Q: What are the two sequences?

A: The target is a shikimate kinase from Acidimicrobiales, possibly a single domain of it: MKENIVLTGFMGTGKSVVGRKLSDLLHMDFLDTDEEIEKQHGPIEEIFRIHGEQFFRECEKEISQRLSNYANTVIATGGGLMINKQNADLLSSSGRVFCLNASLEEIINRLDRSEGISVRPLLHSEDKLSTMKALLEERKMYYEKFEQVLTDGKSATVVAEEIYNRINNDDI

The starting binder is a 68-residue, two-helix minibinder: QRRIRRAIERLRDAFRYFREFFTELFYFANSSGNSDDGSSVGEAVIDEFRSFRERFENQFERILEEAQ

Here is the predicted structure of the unmutated complex.
Amino acid sequence: MKENIVLTGFMGTGKSVVGRKLSDLLHMDFLDTDEEIEKQHGPIEEIFRIHGEQFFRECEKEISQRLSNYANTVIATGGGLMINKQNADLLSSSGRVFCLNASLEEIINRLDRSEGISVRPLLHSEDKLSTMKALLEERKMYYEKFEQVLTDGKSATVVAEEIYNRINNDDI
Amino acid sequence: QRRIRRAIERLRDAFRYFREFFTELFYFANSSGNSDDGSSVGEAVIDEFRSFRERFENQFERILEEAQ
């Protein structure tokens, strides 16, 4: 039975995009925790509106418990899921964890290039941009404990290939 | 058609990046210690995510129509 591969990291680092490519390279199943929650409960923004944050965090706990019993699966975790210690412990026990790392500028640039849709209007206020910088710094300590994969200046394909090579080169 | 598949994949990838972005941004908007303006920020993030999903769905439909 093959262990899982868990991808974590700050928002917009490409966990799902990289994870899908990696699962193809490894011939493993692929699951995205946010997609699974949406399949069960509907669009995430409606979950937040109707049921609130606590309910969504409970959905993250439930899927973390369920996925920790899977094997041979690349798991892309939703933003913030792995900051909860119980979720992180469960998924780390199920397999090897990689944290995708990107600068805030790279994250914003990736989002801005996406089919003419930009997050820069959301970040137009200097207060909001500095708030995101503070959030990244606050959460950096939670992500630094996992094996780091630098993504700045790299395509999702290149990132997936680097992870694939680490897994195969660490053949034990 | 190969060109259409690539356009759809790029759009789906874009949505995945935005979903990651909004999901974690919402956590931040709700983690304020004092909740007055914090709940207002949370509502704004929800509204932007809804608007983004609508634009994504509209763009997805346009790609399919152009492929006809």
């Amino acid at each position: 039975m093959k262990e899982n591969i868990v991808l974590t990291g700050f928002m917009g680092t490409g966990k799902s995009v990289v994870g899908r490519k990696l699962s193809d390279l490894l011939h493993m199943d692929f699951l995205d925790t946010d997609e699974e929650i949406e399949k069960q409960h509907g669009p995430i923004e409606e979950i937040f509106r109707i049921h609130g944050e606590q309910f969504f965090r409970e959905c993250e706990k439930e899927i973390s418990q369920r996925l920790s019993n899977y094997a041979n699966t690349v798991i892309a975790t939703g933003g913030g899921l792995m900051i909860n210690k119980q979720n992180a412990d469960l998924l780390s026990s199920s397999g090897r964890v990689f944290c995708l790392n990107a600068s805030l500028e790279e994250i914003i640039n990736r989002l801005d290039r996406s089919e003419g849709i930009s997050v820069r209007p959301l970040l137009h206020s200097e207060d909001k941009l500095s708030t995101m910088k503070a959030l990244l710094e606050e959460r950096k300590m939670y992500y630094e404990k996992f094996e780091q994969v630098l993504t700045d200046g790299k395509s999702a394909t290149v990132v997936a290939e680097e992870i694939y090579n680490r897994i195969n080169n660490d053949d034990i | 058609q190969r060109r259409i598949r690539r356009a759809i994949e790029r759009l789906r990838d874009a949505f995945r990046y935005f979903r990651e972005f909004f999901t974690e941004l919402f956590y931040f908007a709700n983690s304020s210690g004092n909740s007055d303006d914090g709940s207002s920020v949370g509502e704004a993030v929800i509204d932007e995510f809804r608007s983004f999903r609508e634009r994504f769905e509209n763009q997805f439909e346009r790609i399919l129509e152009e492929a006809q």

Q: Where does the binder sit?

A: Its first helix lies across the target's glycine-rich loop, Gly9 to Gly14, near basic Lys15 and Arg139, acidic Glu35 and Glu38, and nonpolar Met11, Leu111 and Leu135. Its second helix reaches the target's Ile44 to Arg49. All structures and binding outcomes here come from evaluating computer models, not from measurement.

Q: In the binder's first helix, Glu9 has no steady contact, and Tyr17 rests on the target's Gly12, Gly14, Val17 and Arg110. Would Glu9 to Gln with Tyr17 to Glu disrupt binding?

A: No, predicted binding looks undisturbed, and the starting design remains the incumbent, the best so far. Gln9 meets the target's Arg20, while Glu17 only grazes the glycine-rich loop. New salt bridges elsewhere may offset the lost ring.

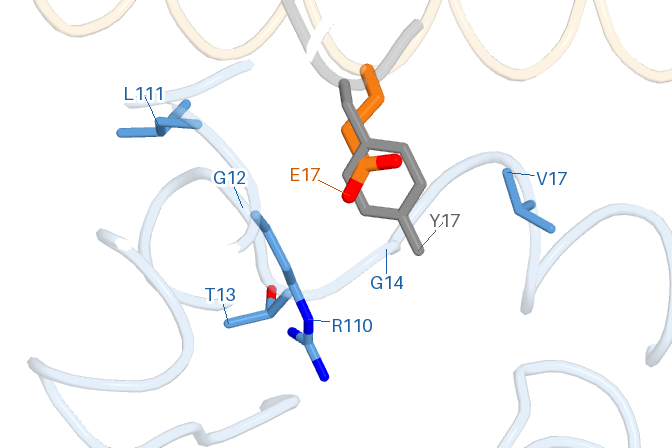
Tyr17 to Glu beside the target's Gly12, Gly14, Val17 and Arg110, with the old side chain gray, the new one orange and target residues blue. Each close-up shows one of several predicted models, with close polar atoms joined by dashes; the description keeps to bonds found in a majority of the models.

Q: Binder Glu24 lies against the target's Phe10, Met11, Gly79 and Gly80, bonding to Arg139, Tyr143 and the Met11 backbone. Binder Phe26 touches the target's Phe48. Is Glu24 to Asp with Phe26 to Leu expected to increase affinity?

A: Yes, an increase is expected, and this becomes the incumbent. Asp24 keeps the Arg139 salt bridge and the Met11 hydrogen bond, and Leu26 still covers Phe48. Smaller side chains may fit more easily, though either substitution could be responsible.

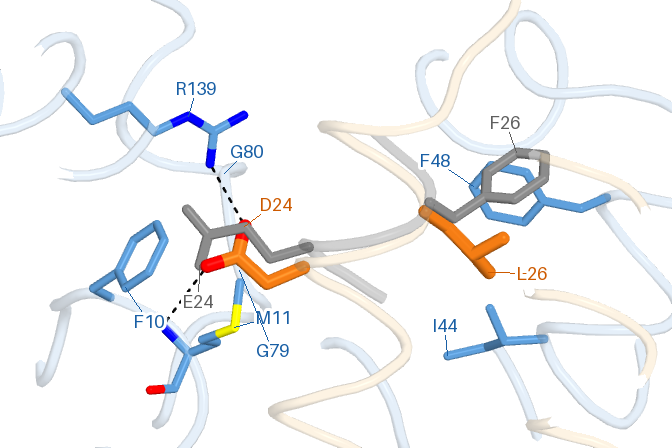
Glu24 to Asp and Phe26 to Leu, with the target's Met11, Phe48 and Arg139.

Q: Binder Asp13 touches the target's Val17, and binder Phe28 its Leu135. What is the expected outcome of Asp13 to Glu with Phe28 to Tyr?

A: Probably unchanged binding, so the incumbent stays. Glu13 adds a salt bridge to the target's Lys21, and Tyr28 spreads onto its Thr131 and Ala134. Binder Glu20 loses some hold on the loop, which may cancel those additions.

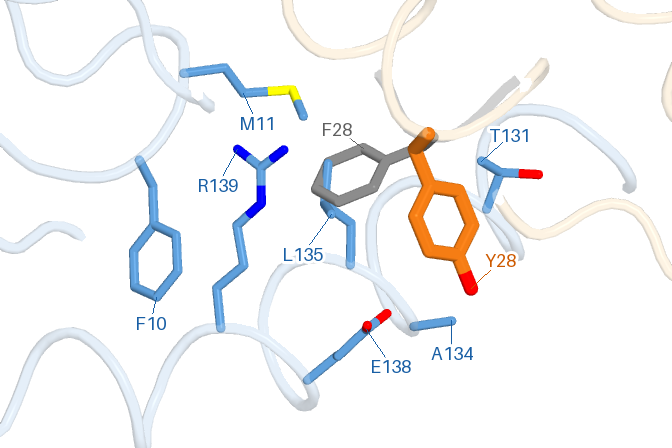
Phe28 to Tyr near the target's Thr131, Ala134 and Leu135.

Q: Binder Leu11 touches the target's Glu115, and binder Arg19 pairs with its Asp32, Glu35 and Glu38. Any predicted benefit from Leu11 to Ile with Arg19 to Lys?

A: None; the pair is a predicted liability and is dropped. Ile11 keeps its contact, but Lys19 misses Asp32. Arginine's broad charged group may span this acidic cluster better, although branched isoleucine could also strain the helix.

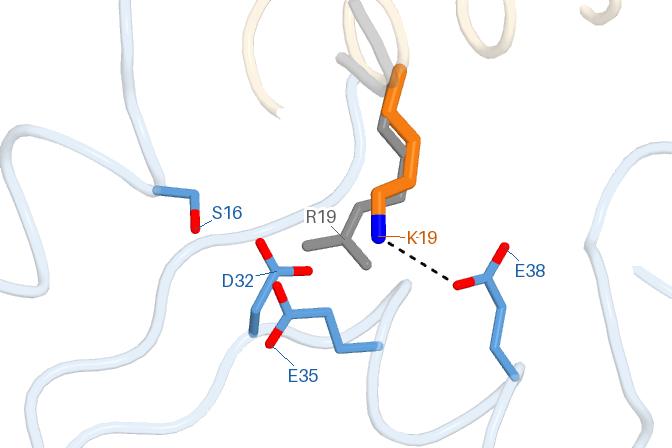
Arg19 to Lys facing the target's Asp32, Glu35 and Glu38.

Q: Binder Phe18 nestles among the target's Leu111, Ser114, Ile117 and Val119, and binder Leu26 sits on its Phe48. Would Phe18 to Ile with Leu26 to Tyr disrupt binding?

A: Yes, predicted binding weakens, and neither is kept. Ile18 retains only Leu111 and Val119, while Tyr26 adds the target's Glu53. The cost could come from a bulky ring at 26 or from isoleucine's branching at 18.

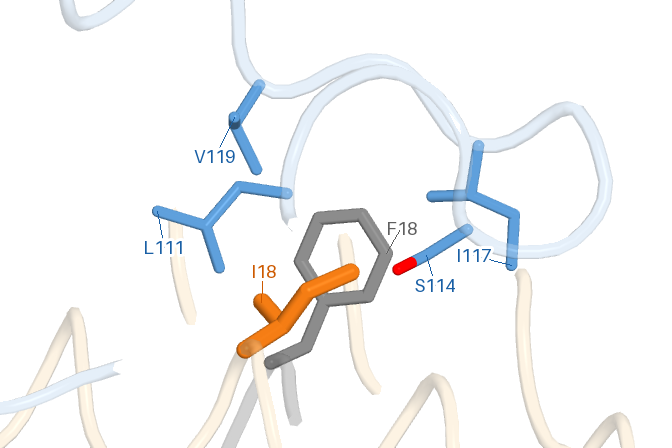
Phe18 to Ile among the target's Leu111, Ser114, Ile117 and Val119.

Q: Binder Ala14 touches the target's Ser114, Tyr27 hydrogen-bonds to its Arg57 and Glu60 beside Gly79 and Gly80, and Ser31 grazes its Glu53. Should Ala14 to Glu, Tyr27 to Ser and Ser31 to Arg increase affinity?

A: Yes, an increase is expected, and all three enter the incumbent. Glu14 stays on Ser114, Ser27 keeps the Arg57 bond, and Arg31 pairs with the target's Glu138, despite nearby Arg139. Binder Glu20 also gains a salt bridge to the target's Lys15. The new charge pairs plausibly help, but no single substitution can be credited.

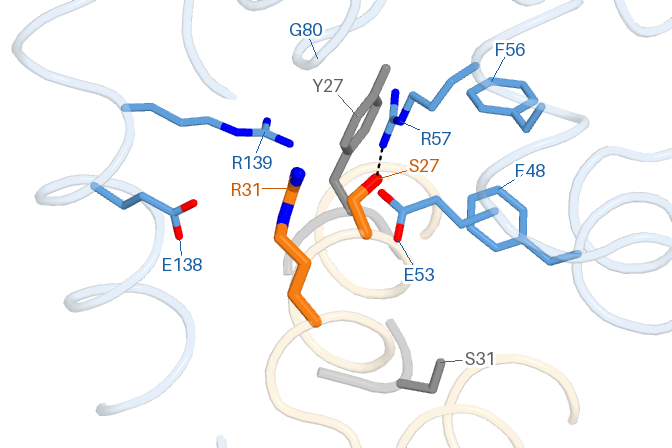
Tyr27 to Ser and Ser31 to Arg, with the target's Glu53, Arg57, Glu138 and Arg139.

Q: Binder Glu20 touches the target's Met11 and pairs with its Lys15. Binder Phe22 skims the target's Leu122, and Phe49, in the second helix, covers its Ile44 and Glu45. What is expected from Glu20 to Asn, Phe22 to Ile and Phe49 to Val?

A: Probably much diminished binding, so the incumbent stands. Neutral Asn20 loses the salt bridge, Ile22 turns to Ile44, and Val49 keeps only Glu45. Binder Phe18 also leaves several partners. Lost charge and lost aromatic bulk are both plausible causes.

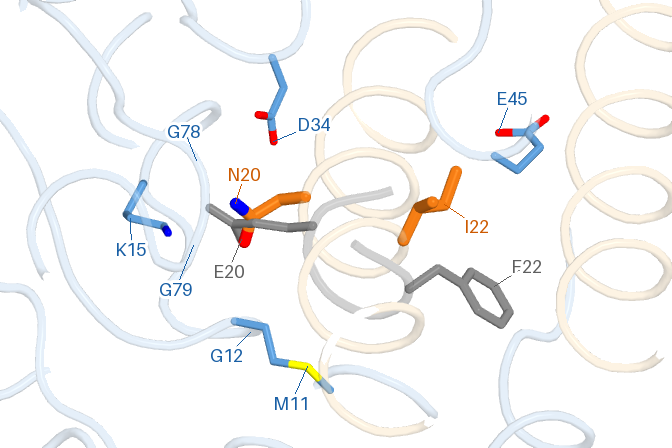
Glu20 to Asn and Phe22 to Ile, with the target's Met11, Lys15, Asp34 and Glu45.

Q: In the second helix, Gly42 has no steady partner, and Ile46 touches the target's Phe48 and Arg49. Any predicted benefit from Gly42 to Tyr with Ile46 to Leu?

A: Yes, a predicted benefit, and both join the incumbent. Tyr42 lies against the target's Phe48 and hydrogen-bonds to its backbone, while Leu46 settles on its Glu45 and Arg49. The ring probably fills unused space, and both new residues generally favor helices more than the old ones.

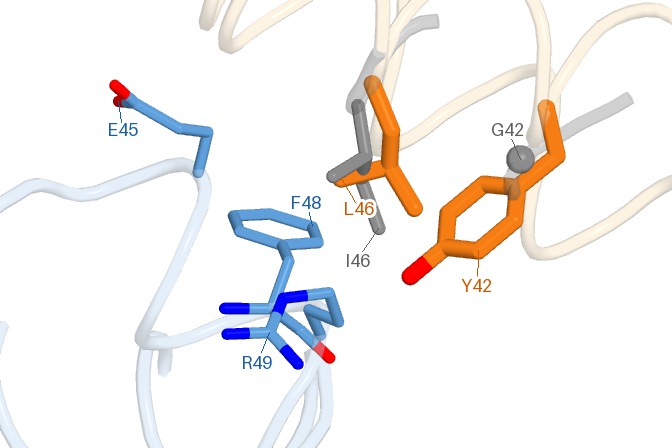
Gly42 to Tyr and Ile46 to Leu against the target's Glu45, Phe48 and Arg49.

Q: Binder Glu9 now pairs with the target's Arg20, and binder Phe15 brushes its Glu38. Would Glu9 to Gln with Phe15 to Tyr disrupt binding?

A: Yes, weaker binding is predicted, and both are dropped. Tyr15 remains marginal, Gln9 loses the salt bridge, and the bridges from binder Asp13 and Arg31 disappear too. Gln9 may be harmless in the earlier design because Glu9 has no bridge to lose there.

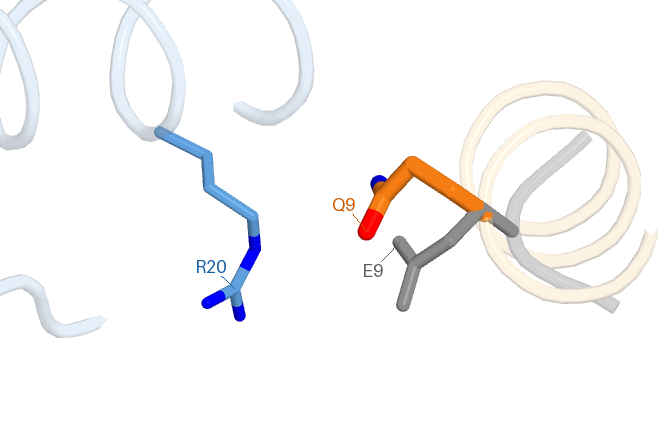
Glu9 to Gln beside the target's Arg20.

Q: Binder Arg19 lies along the target's Asp34, Glu35 and Ile44 and pairs with its Glu38. Binder Phe49 covers the target's Ile44 and Glu45. Is Arg19 to His with Phe49 to His expected to increase affinity?

A: No; a large decrease is expected, and the incumbent stays. His19 hydrogen-bonds to Glu38 and His49 to Glu45, but both leave Ile44. Histidine is mostly neutral, so it likely replaces neither arginine's charge nor phenylalanine's nonpolar face.

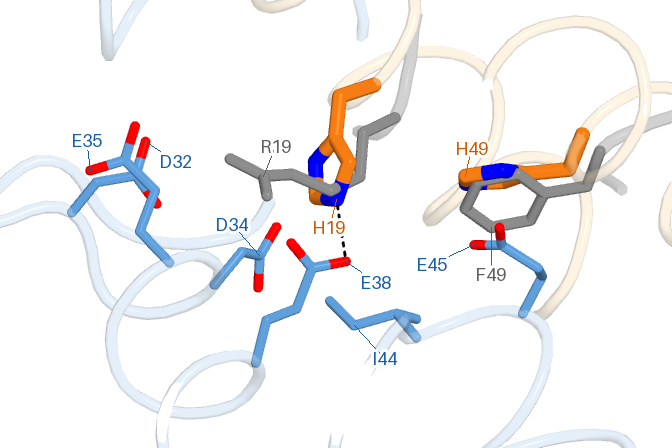
Arg19 to His and Phe49 to His, with the target's Asp34, Glu38, Ile44 and Glu45.

Q: Binder Phe18 touches the target's Leu111, Ser114 and Val119, Val41 grazes its Lys128, and Ser51 has no steady partner. What is the expected outcome of Phe18 to Glu, Val41 to Leu and Ser51 to Glu?

A: Probably unchanged binding, and none is kept. Glu18 hydrogen-bonds to Ser114 and touches the target's Ser118, while Leu41 and Glu51 stay peripheral. This target loop apparently accepts a polar partner in place of the ring.

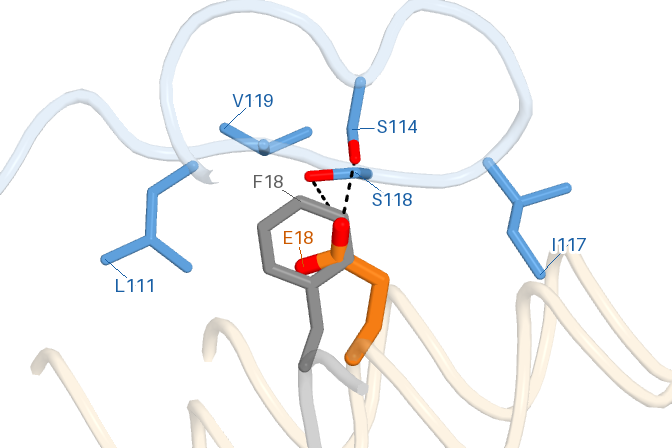
Phe18 to Glu near the target's Leu111, Ser114, Ser118 and Val119.

Q: Binder Phe18 has those same partners, and binder Phe22 rests on the target's Val119. Any predicted benefit from Phe18 to Leu with Phe22 to Tyr?

A: No benefit and no harm are predicted, so the incumbent holds. Leu18 shifts to the target's Ile117, and Tyr22 just reaches its Leu122. With both Glu and Leu tolerated at 18, losing that ring is an unlikely explanation for the decline of the Ile18 and Tyr26 design.

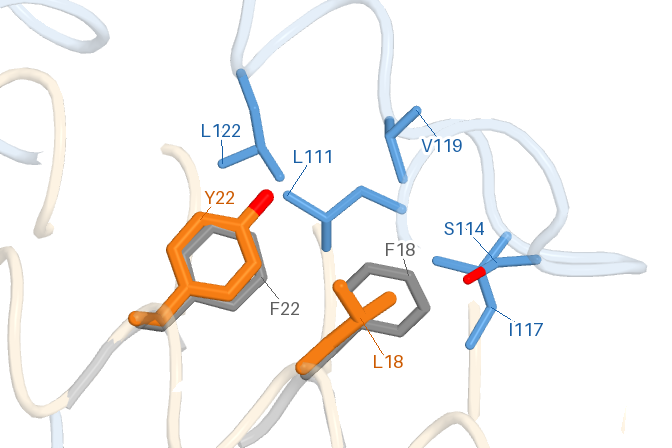
Phe18 to Leu and Phe22 to Tyr, with the target's Ile117, Val119 and Leu122.

Q: Binder Tyr17 bonds to the target's Gly12 backbone and touches its Gly14, Arg110 and Leu111. Binder Arg50 pairs with the target's Glu46 near Arg49, and binder Arg55 bonds to its Ser118 backbone. Would Tyr17 to Glu, Arg50 to Lys and Arg55 to Lys disrupt binding?

A: No, predicted binding looks undisturbed, and the incumbent remains. Glu17 keeps only Gly14, and both lysines make just glancing contact. The contacts do not explain why these losses cost so little.

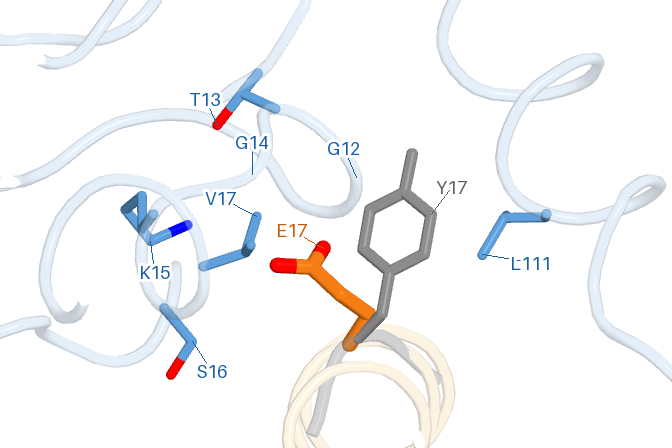
Tyr17 to Glu beside the target's Gly12, Gly14 and Leu111.

Q: Binder Phe15 brushes the target's Glu38, and binder Asp24 sits by its Met11 and Leu135, paired with Arg139. Should Phe15 to Thr with Asp24 to Lys increase affinity?

A: No; a large decrease is expected, and both are dropped. The model cannot place this binder reliably, so its contacts are unknown. Lysine facing Arg139 would turn attraction into repulsion, which seems the likelier cause, though Thr15 may contribute.

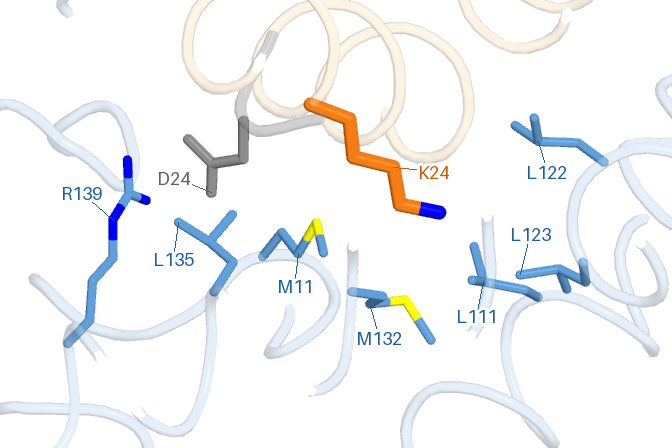
Asp24 to Lys, laid onto the incumbent's pose, near the target's Met11, Leu135 and Arg139.

Q: Binder Glu20 touches the target's Met11, pairs with its Lys15 and bonds to its Gly79 backbone. Binder Phe28 covers the target's Thr131, Ala134 and Leu135, and binder Asp37 has no steady partner. What is expected from Glu20 to Asp, Phe28 to Tyr and Asp37 to Ser?

A: Probably unchanged binding, so none is carried forward. Asp20 keeps the Lys15 and Gly79 bonds despite nearing the target's Asp34, Tyr28 covers the same patch, and Ser37 stays clear. Set beside the Asn20 design, this suggests that charge matters more than length at 20.

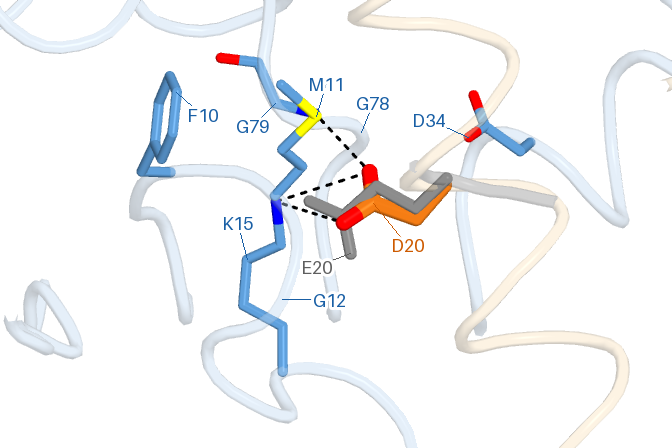
Glu20 to Asp with the target's Lys15, Asp34 and Gly79.

Q: Binder Asp13 touches the target's Val17 and pairs with its Arg20, and binder Tyr42 holds its Phe48. Any predicted benefit from Asp13 to Glu with Tyr42 to Val?

A: None; it is a predicted liability, and the incumbent stays. Glu13 keeps Val17 but loses Arg20, and Val42 makes no steady contact. Glu13 is tolerated in an earlier design, which points toward the missing ring, although the lost salt bridge may also count.

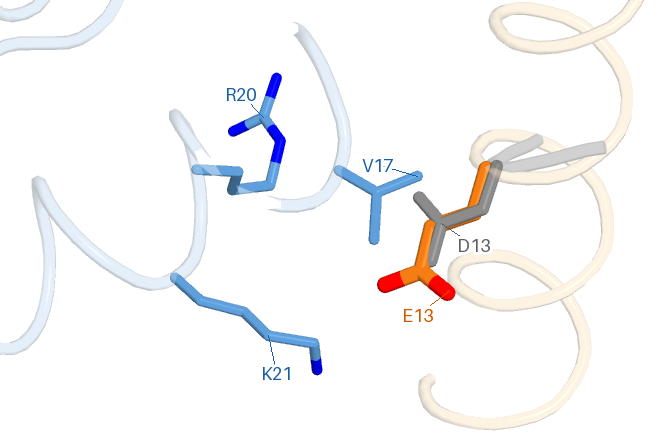
Asp13 to Glu near the target's Val17, Arg20 and Lys21.

Q: Binder Leu26 rests on the target's Phe48, and binder Arg31 pairs with its Glu53 and Glu138, close to Arg139. Would Leu26 to Gln with Arg31 to Asn disrupt binding?

A: Yes, predicted binding falls sharply, and neither is kept. No dependable pose emerges, so new contacts cannot be described. Removing a nonpolar contact and a bridging charge together may unseat this end of the helix.

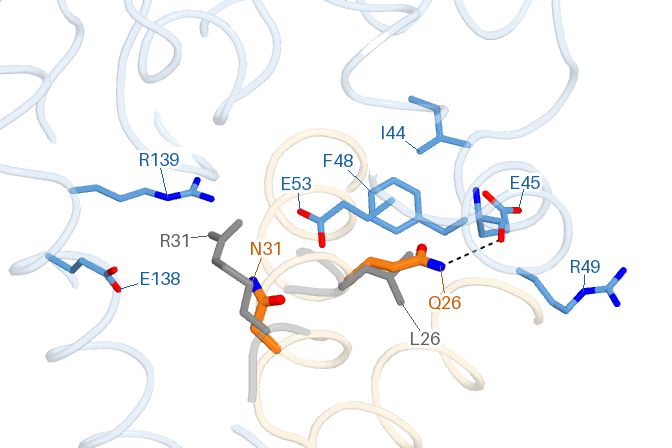
Leu26 to Gln and Arg31 to Asn, with the target's Phe48, Glu53 and Glu138.

Q: Which design is best overall?

A: The one carrying Ala14 to Glu, Glu24 to Asp, Phe26 to Leu, Tyr27 to Ser, Ser31 to Arg, Gly42 to Tyr and Ile46 to Leu. It is predicted to bind far better than the start, with a confidently modelled interface: QRRIRRAIERLRDEFRYFREFFTDLLSFANRSGNSDDGSSVYEAVLDEFRSFRERFENQFERILEEAQ

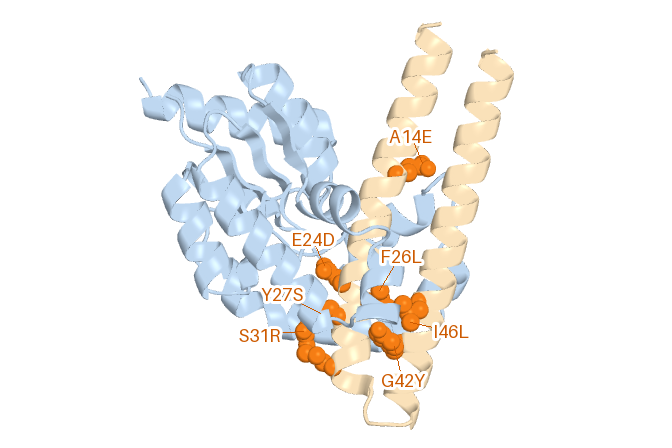
The final complex, with the target pale blue, the binder pale orange and side chains that differ from the start as orange spheres.

Q: What does this target want from a binder?

A: The predictions favor matched charges along the first helix: acids at binder positions 20 and 24 for the target's Lys15 and Arg139, arginine at 19 for its acidic cluster around Glu38, and arginine at 31 for its Glu53 and Glu138. Acids at 9 and 13 may help at the target's Arg20.

They also favor covering the target's Ile44 and Phe48 with binder Leu26, Tyr42, Leu46 and Phe49. Binder Phe21 and Leu25 lie on the target's Met11 and Met132 but are untested, while binder positions 17, 18, 28, 50 and 55 tolerate some change.

The predictions disfavor neutralizing or reversing those key charges, putting Tyr or Gln at 26, and shrinking the rings at 42 and 49. Because every design combines substitutions, each single-position preference remains an inference.